# Designing a minibinder against a Cucumis retrotransposon protein

The target is a retrotransposon protein from Cucumis, possibly just one domain of it.

Target sequence: MSIRPGCSSESRTSSSRSKKKRVDQTANTVEIIRNTMEYANNQLKVIAEGPNLQRQDERASRAEVVRQLQEVPELSTRDRVRLMWKIMRNIDDMKAFLEVPNELKLDYCMGILKDNA

Starting binder: QEAFRRLLSGRPPTAEDFFEAEDEFFDELDEAVEDGSDEEAAALERRYITFSRLYAAFRRRHAQ

In silico complex, binder last:
Amino acid sequence: MSIRPGCSSESRTSSSRSKKKRVDQTANTVEIIRNTMEYANNQLKVIAEGPNLQRQDERASRAEVVRQLQEVPELSTRDRVRLMWKIMRNIDDMKAFLEVPNELKLDYCMGILKDNA
Amino acid sequence: QEAFRRLLSGRPPTAEDFFEAEDEFFDELDEAVEDGSDEEAAALERRYITFSRLYAAFRRRHAQ
């Protein structure tokens, strides 16, 4: 059996012409499916990256809270740890702390500590 | 504290290592607030500061 790349492959060209008509419809269908799969894959990518970016933002906020607590010299180590416990699990609580002007941070922290049971 | 110790091993950490260390930190924070000594509180504070520096370096290496 000789391997003649043009001969046996190209004889399937005639068979491909009958299938070419259906292959054109199939190729159109395959293209629609491929485009749908690409869209779905892009949406999965966005979904996967969104939570990761949010977690990175939350972790950056926690680091900043700890840094700013260190900058309030009136707080004891126990007070800072209690504030970390109260603030750092809830992004809304962290944002509220971070938005307090530096001049008011001590008063804000003492208010949280008074409410701590 | 096992997960935090792995961050200090000197070998490249993974994102999972940081997730585990942070979860471990909050578990220990719960205990320290309730019954911890001043020494335990100080140690936890230092640990989170160190964790934060390690995580910032990790992010810089993987940021684009």

Nothing here was measured: every structure and every effect on binding is a computed prediction.

## 1. F19Y/F26V/D38P

Against the starting design, our first incumbent, F19Y/F26V/D38P reduces predicted binding. The candidate has no reliable placement, so we reason from the old contacts. Binder F19 lies against target R59, F26 against target R62, M88 and R89, and D38 forms a salt bridge with target R78. Valine probably cannot fill the phenylalanine's space, and proline removes a charge.

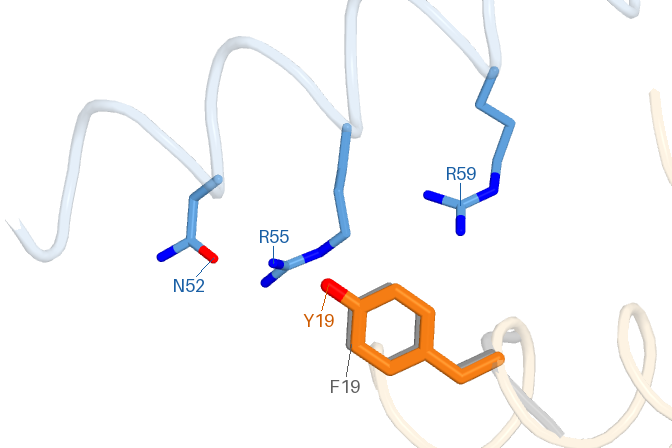
F19Y overlaid on the earlier pose near target N52, R55 and R59, with the old side chain gray, the new one orange and the target's residues blue. These views use one predicted model apiece and draw its polar contacts as dashes; a bond that most other predictions lack is treated as absent in the text.

## 2. F25Y/L29E/V33K

F25Y/L29E/V33K is predicted to be harmful, and the model cannot settle on a complex. In the incumbent, these helix 2 residues cover target M84 and W85. Putting charges against that nonpolar patch is a plausible cause.

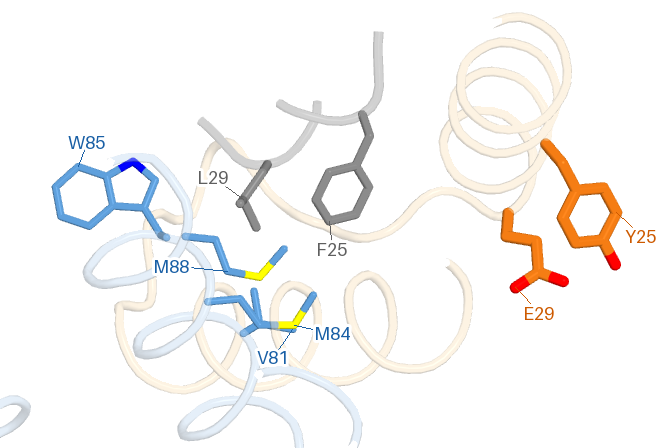
L29E and F25Y on the earlier pose, with target V81, M84, W85 and M88.

## 3. R5E/E34D

With R5E/E34D, predicted affinity rises sharply, and both changes enter the incumbent. Binder position 5, in helix 1, makes no lasting target contact before or after. The loop residue D34 now grazes target R78, and binder V33 gains contact with target R82. These small differences do not explain so large a gain, though a more negative binder may suit this arginine-rich surface.

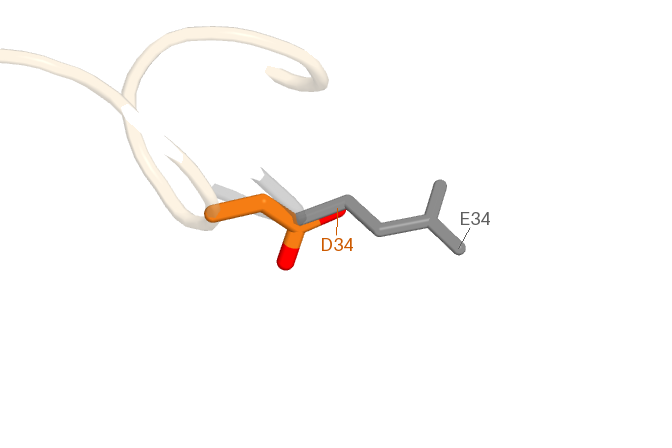
E34D, with no target residue close enough to draw.

## 4. F19Y/E22P

Predicted binding is greatly reduced by F19Y/E22P, and no dependable pose emerges. Binder F19 only brushes target R55 and R59, whereas E22 forms salt bridges with target R59 and R62. Proline removes that charge and tends to disrupt helices, making it the likelier culprit.

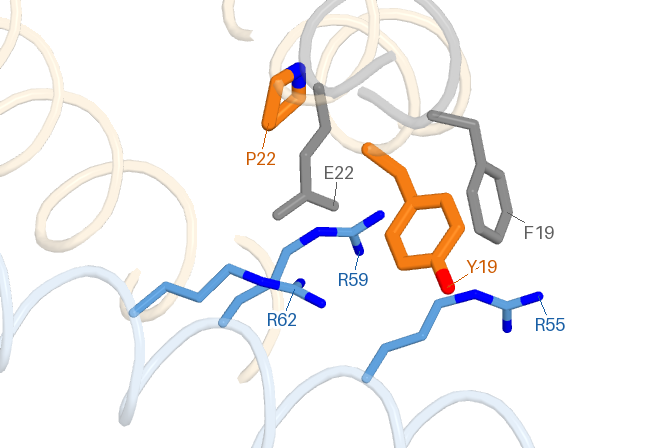
E22P and F19Y over the earlier pose, beside target R55, R59 and R62.

## 5. F19W/D38E/Y48E

F19W/D38E/Y48E makes predicted affinity fall steeply, leaving the binder's position uncertain. Binder F19 and D38 touch the target only lightly in the incumbent, but Y48, in helix 3, nestles among target R62, A63, V66 and M88. A carboxylate probably fits poorly in this largely nonpolar site.

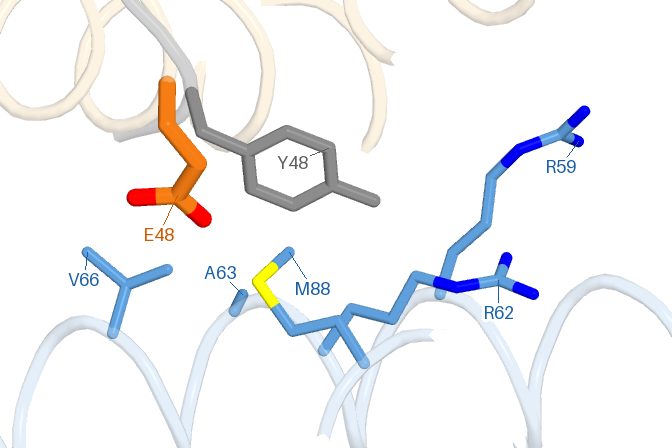
Y48E on the earlier pose, among target R59, R62, A63, V66 and M88.

## 6. Y48E/F51V/Y55K

Y48E/F51V/Y55K is predicted to be very harmful. Again there is no trustworthy complex. Besides repeating Y48E, it removes the binder rings that lie against target R59, along with the hydrogen bond from Y55. Lysine may also repel that arginine.

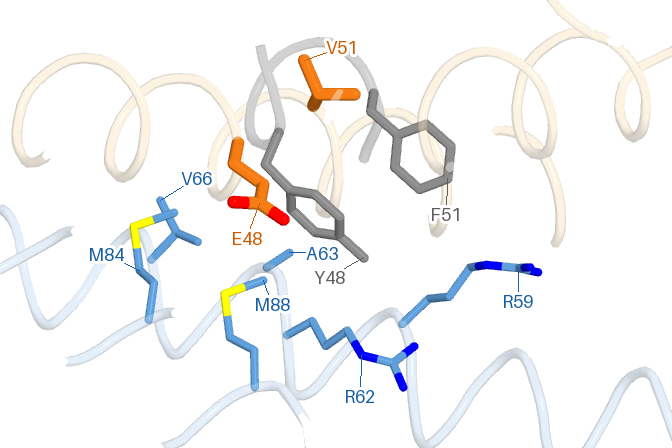
Y48E and F51V over the earlier pose, with target R59, R62, V66 and M88.

## 7. F19E/I49V

Predicted binding is greatly improved by F19E/I49V, which becomes the incumbent. Binder E19 replaces a glancing aromatic contact with a salt bridge to target R55. The smaller V49 eases away from target V66, while binder E45 gains a hydrogen bond to target Q70. These gains may outweigh the lost hydrogen bond between binder Y55 and target R59, but we cannot divide the credit between the changes.

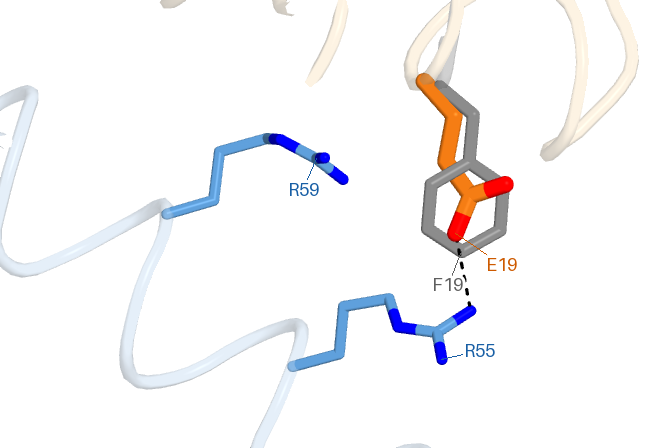
F19E beside target R55 and R59.

## 8. L29V/A41S/S52N

For L29V/A41S/S52N, predicted affinity falls. Binder V29 keeps target W85 but trades M84 for V81. In helix 3, S41 adds target T77 to its V81 contact, and N52 sits more firmly against target A63. Binder D30 loses its hydrogen bond to target W85. Polar side chains beside valine and alanine may be a poor match despite the added contact.

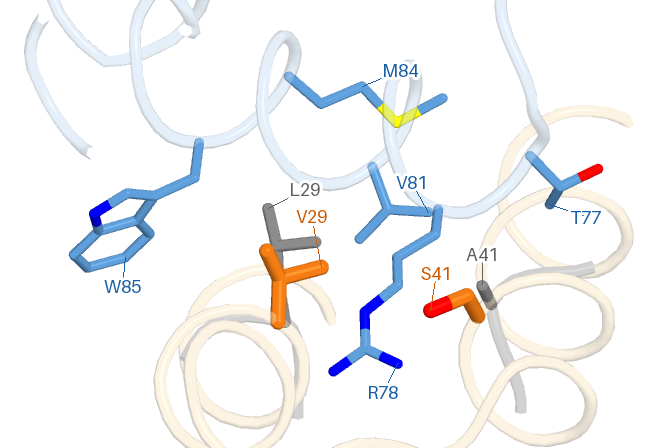
L29V and A41S near target T77, V81, M84 and W85.

## 9. F26S/D38V

F26S/D38V greatly reduces predicted binding, and the binder finds no convincing position. Serine cannot span target R62, M88 and R89 as the F26 ring does, and valine cannot pair with target R78 as D38 does. Either loss could matter, since the same two positions changed together in candidate 1.

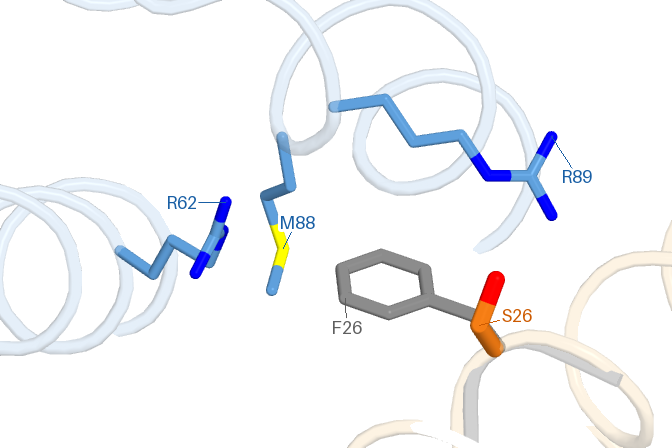
F26S on the earlier pose, facing target R62, M88 and R89.

## 10. V33I/F51K

The pair V33I/F51K is predicted to be harmful. Binder I33 keeps target R82 and W85, adding contact with V81 and a backbone hydrogen bond to R82. However, K51 gives up the ring's contact with target R59, and binder E22 loses its salt bridge to that arginine. A positive charge near target R59 is the more plausible liability.

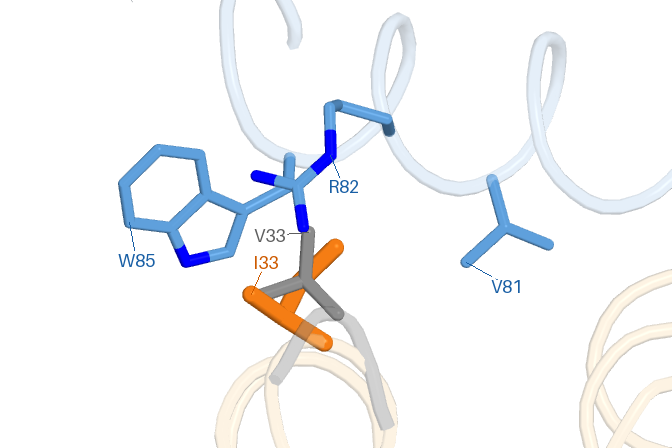
V33I with target V81, R82 and W85.

## 11. A41L/Y48M/S52A

Predicted affinity rises with A41L/Y48M/S52A, and all three changes are carried forward. Binder L41 reaches target R78 as well as V81. The flexible M48 keeps target V66 and M88 while exchanging R62 for M84, and A52 settles against target A63 and V66. Binder E45 gains a hydrogen bond to target T77, although E19 loses its salt bridge to target R55 and lies against target R59 instead. A closer nonpolar fit along helix 3 probably accounts for the gain.

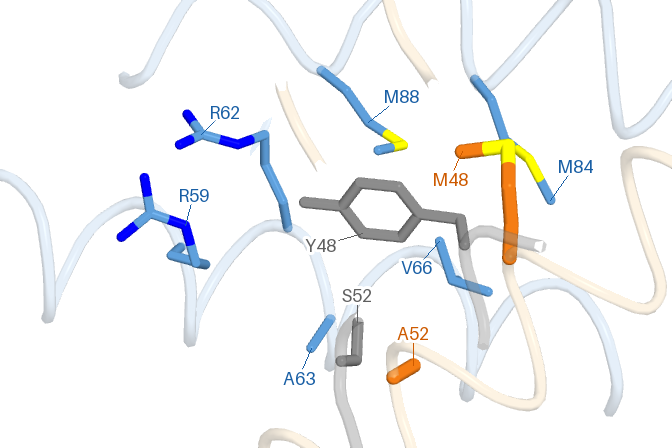
Y48M and S52A among target R62, A63, V66, M84 and M88.

## 12. E22D/L29M

E22D/L29M lowers predicted affinity. Binder D22 retains the salt bridges to target R59 and R62, but the shorter chain no longer rests against R62. M29 adds target M84 to its W85 contact, while binder M48 loses target M88. Even with charge preserved, side-chain length and shape appear to matter.

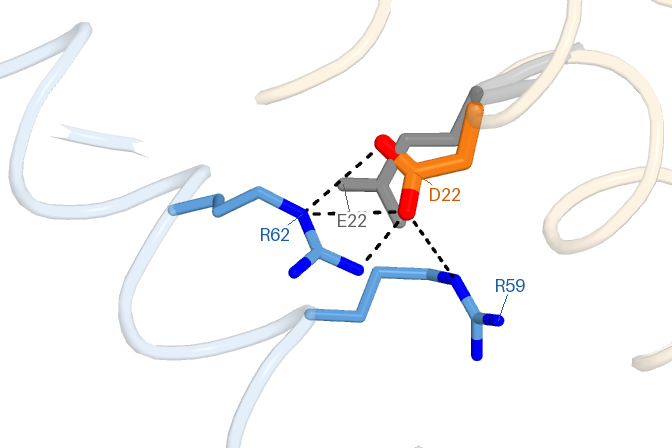
E22D beside target R59 and R62.

## 13. E19D/L29V/V49I

Predicted binding is much reduced with E19D/L29V/V49I. Binder D19 forms salt bridges with target R55 and R59, V29 adds target V81 to W85, and I49 keeps target Q70. Further along helix 3, the binder's own R59 loses its hydrogen bond to the backbone of target Q56 and its salt bridge to target D57. That loss may contribute, as may the weaker helix preference of aspartate and valine, but the contacts do not clearly explain so large a drop.

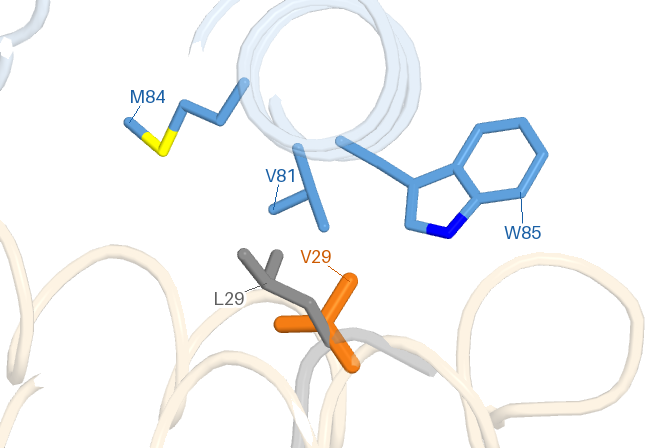
L29V near target V81, M84 and W85.

## 14. E19F/D34E/M48Y

Restoring three starting residues through E19F/D34E/M48Y is predicted to be harmful. Binder F19 contacts target R55 instead of R59, E34 keeps the salt bridge that D34 now makes with target R82, and Y48 regains target R62. Meanwhile, binder E45 loses target T77 and V49 loses target Q70. The bulkier tyrosine may shift helix 3, though this candidate does not isolate it.

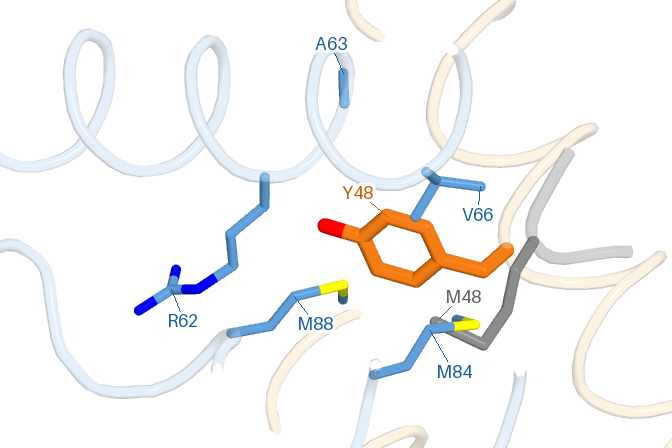
M48Y among target R62, V66, M84 and M88.

## 15. L44E/V49L

With L44E/V49L, predicted binding is reduced. Binder L44 skims target V81, whereas E44 makes no consistent contact. L49 reaches target V66 as well as Q70, but binder E45 no longer rests against target T77. Extra bulk at position 49 may unsettle helix 3, which would also fit the results with isoleucine there.

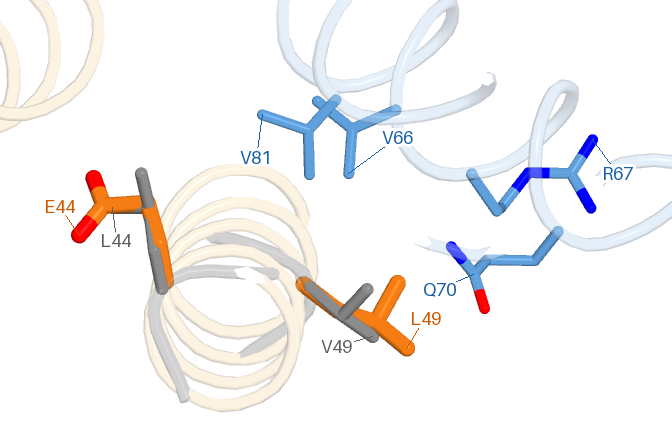
V49L and L44E with target V66, R67, Q70 and V81.

## 16. F26Q/L29V

Predicted affinity falls a long way with F26Q/L29V, and the binder shifts on the target. Binder Q26 abandons target R62, M88 and R89 to hydrogen-bond with W85, which V29 still touches. Binder E19 and E22 lose their hold on target R59. We can infer that the F26 ring helps keep helix 2 in register.

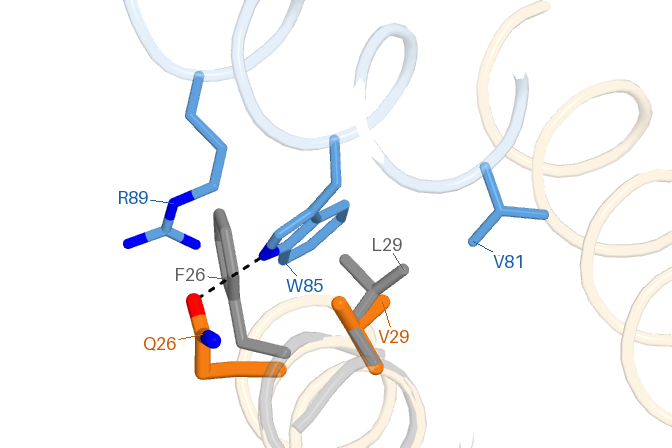
F26Q and L29V near target V81, W85 and R89, with the old binder laid onto the new pose.

## 17. E22A/L41Y

E22A/L41Y is predicted to be severely harmful and yields no credible complex. Alanine erases the salt bridges from binder E22 to target R59 and R62. Tyrosine may also be too large for the space that binder L41 fills beside target R78 and V81.

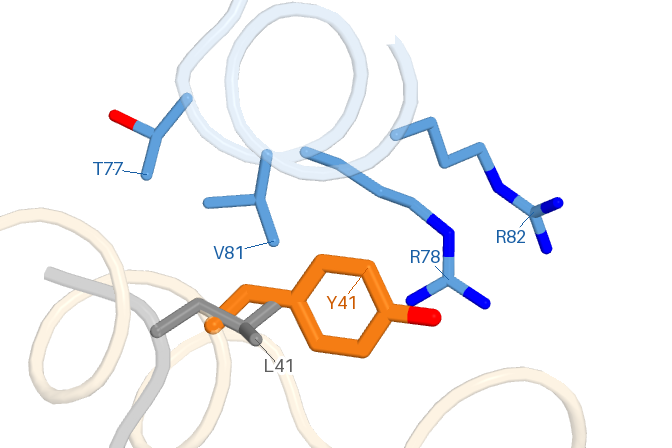
L41Y with target T77, R78, V81 and R82.

## 18. E45L/R59A

E45L/R59A greatly reduces predicted binding, leaving the pose unresolved. In the incumbent, binder E45 hydrogen-bonds to target Q70 and T77 and forms a salt bridge with target R80. Binder R59 engages the backbone of target Q56 and pairs with target D57. Neither nonpolar replacement can make these bonds, so helix 3 probably loses support at both sites.

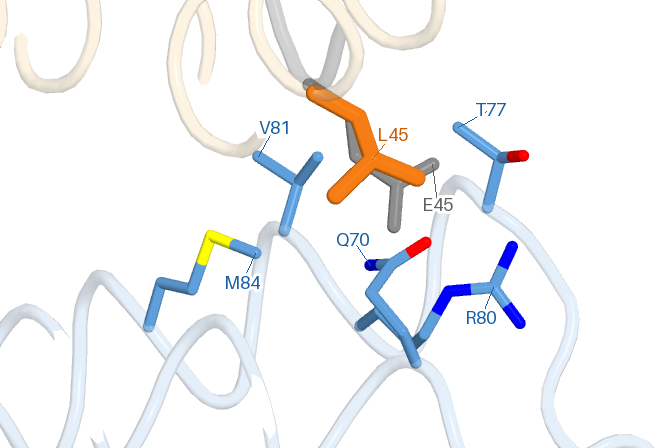
E45L over the earlier pose, near target Q70, T77 and R80.

## The final design

Candidate 11 is the best overall, carrying R5E/F19E/E34D/A41L/Y48M/I49V/S52A. Its interface is modelled with confidence, and its predicted binding is greatly improved over the start.

Final binder: QEAFERLLSGRPPTAEDFEEAEDEFFDELDEAVDDGSDEELAALERRMVTFARLYAAFRRRHAQ

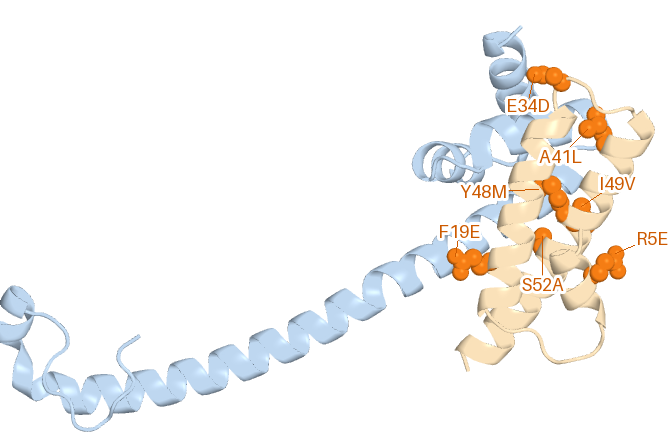
The whole final complex, with the target pale blue, the binder pale orange and side chains that differ from the start as orange spheres.

## What this target wants

The predictions favor a nonpolar center bordered by acidic residues, presented by binder helices 2 and 3. Because every candidate combines changes, the preferences at individual positions remain inferences.

In helix 2, they favor the ring of F26 against target R62, M88 and R89, with L29 and V33 covering target W85. In helix 3, they favor leucine at 41 beside target V81, methionine at 48 among target V66, M84 and M88, and compact residues at 49 and 52. Binder F51 and Y55 supply aromatic surfaces for target R59.

Around this center, the favored acids meet the target's arginines: binder E19 lies beside R59, E22 pairs with R59 and R62, D30 with R89, D34 with R82, D38 with R78, and E45 with R80. Binder E45 also hydrogen-bonds to target Q70 and T77. The binder's R59 provides a complementary positive charge for target D57.

The predictions disfavor charges at binder positions 29, 33 and 48, lysine near target R59, small or polar replacements for F26, and removal of the acids at 22, 38 and 45. Even conservative changes, such as shortening E22 or reshaping L29, appear only in candidates with lower predicted affinity, so an added contact is not enough reason to keep a change.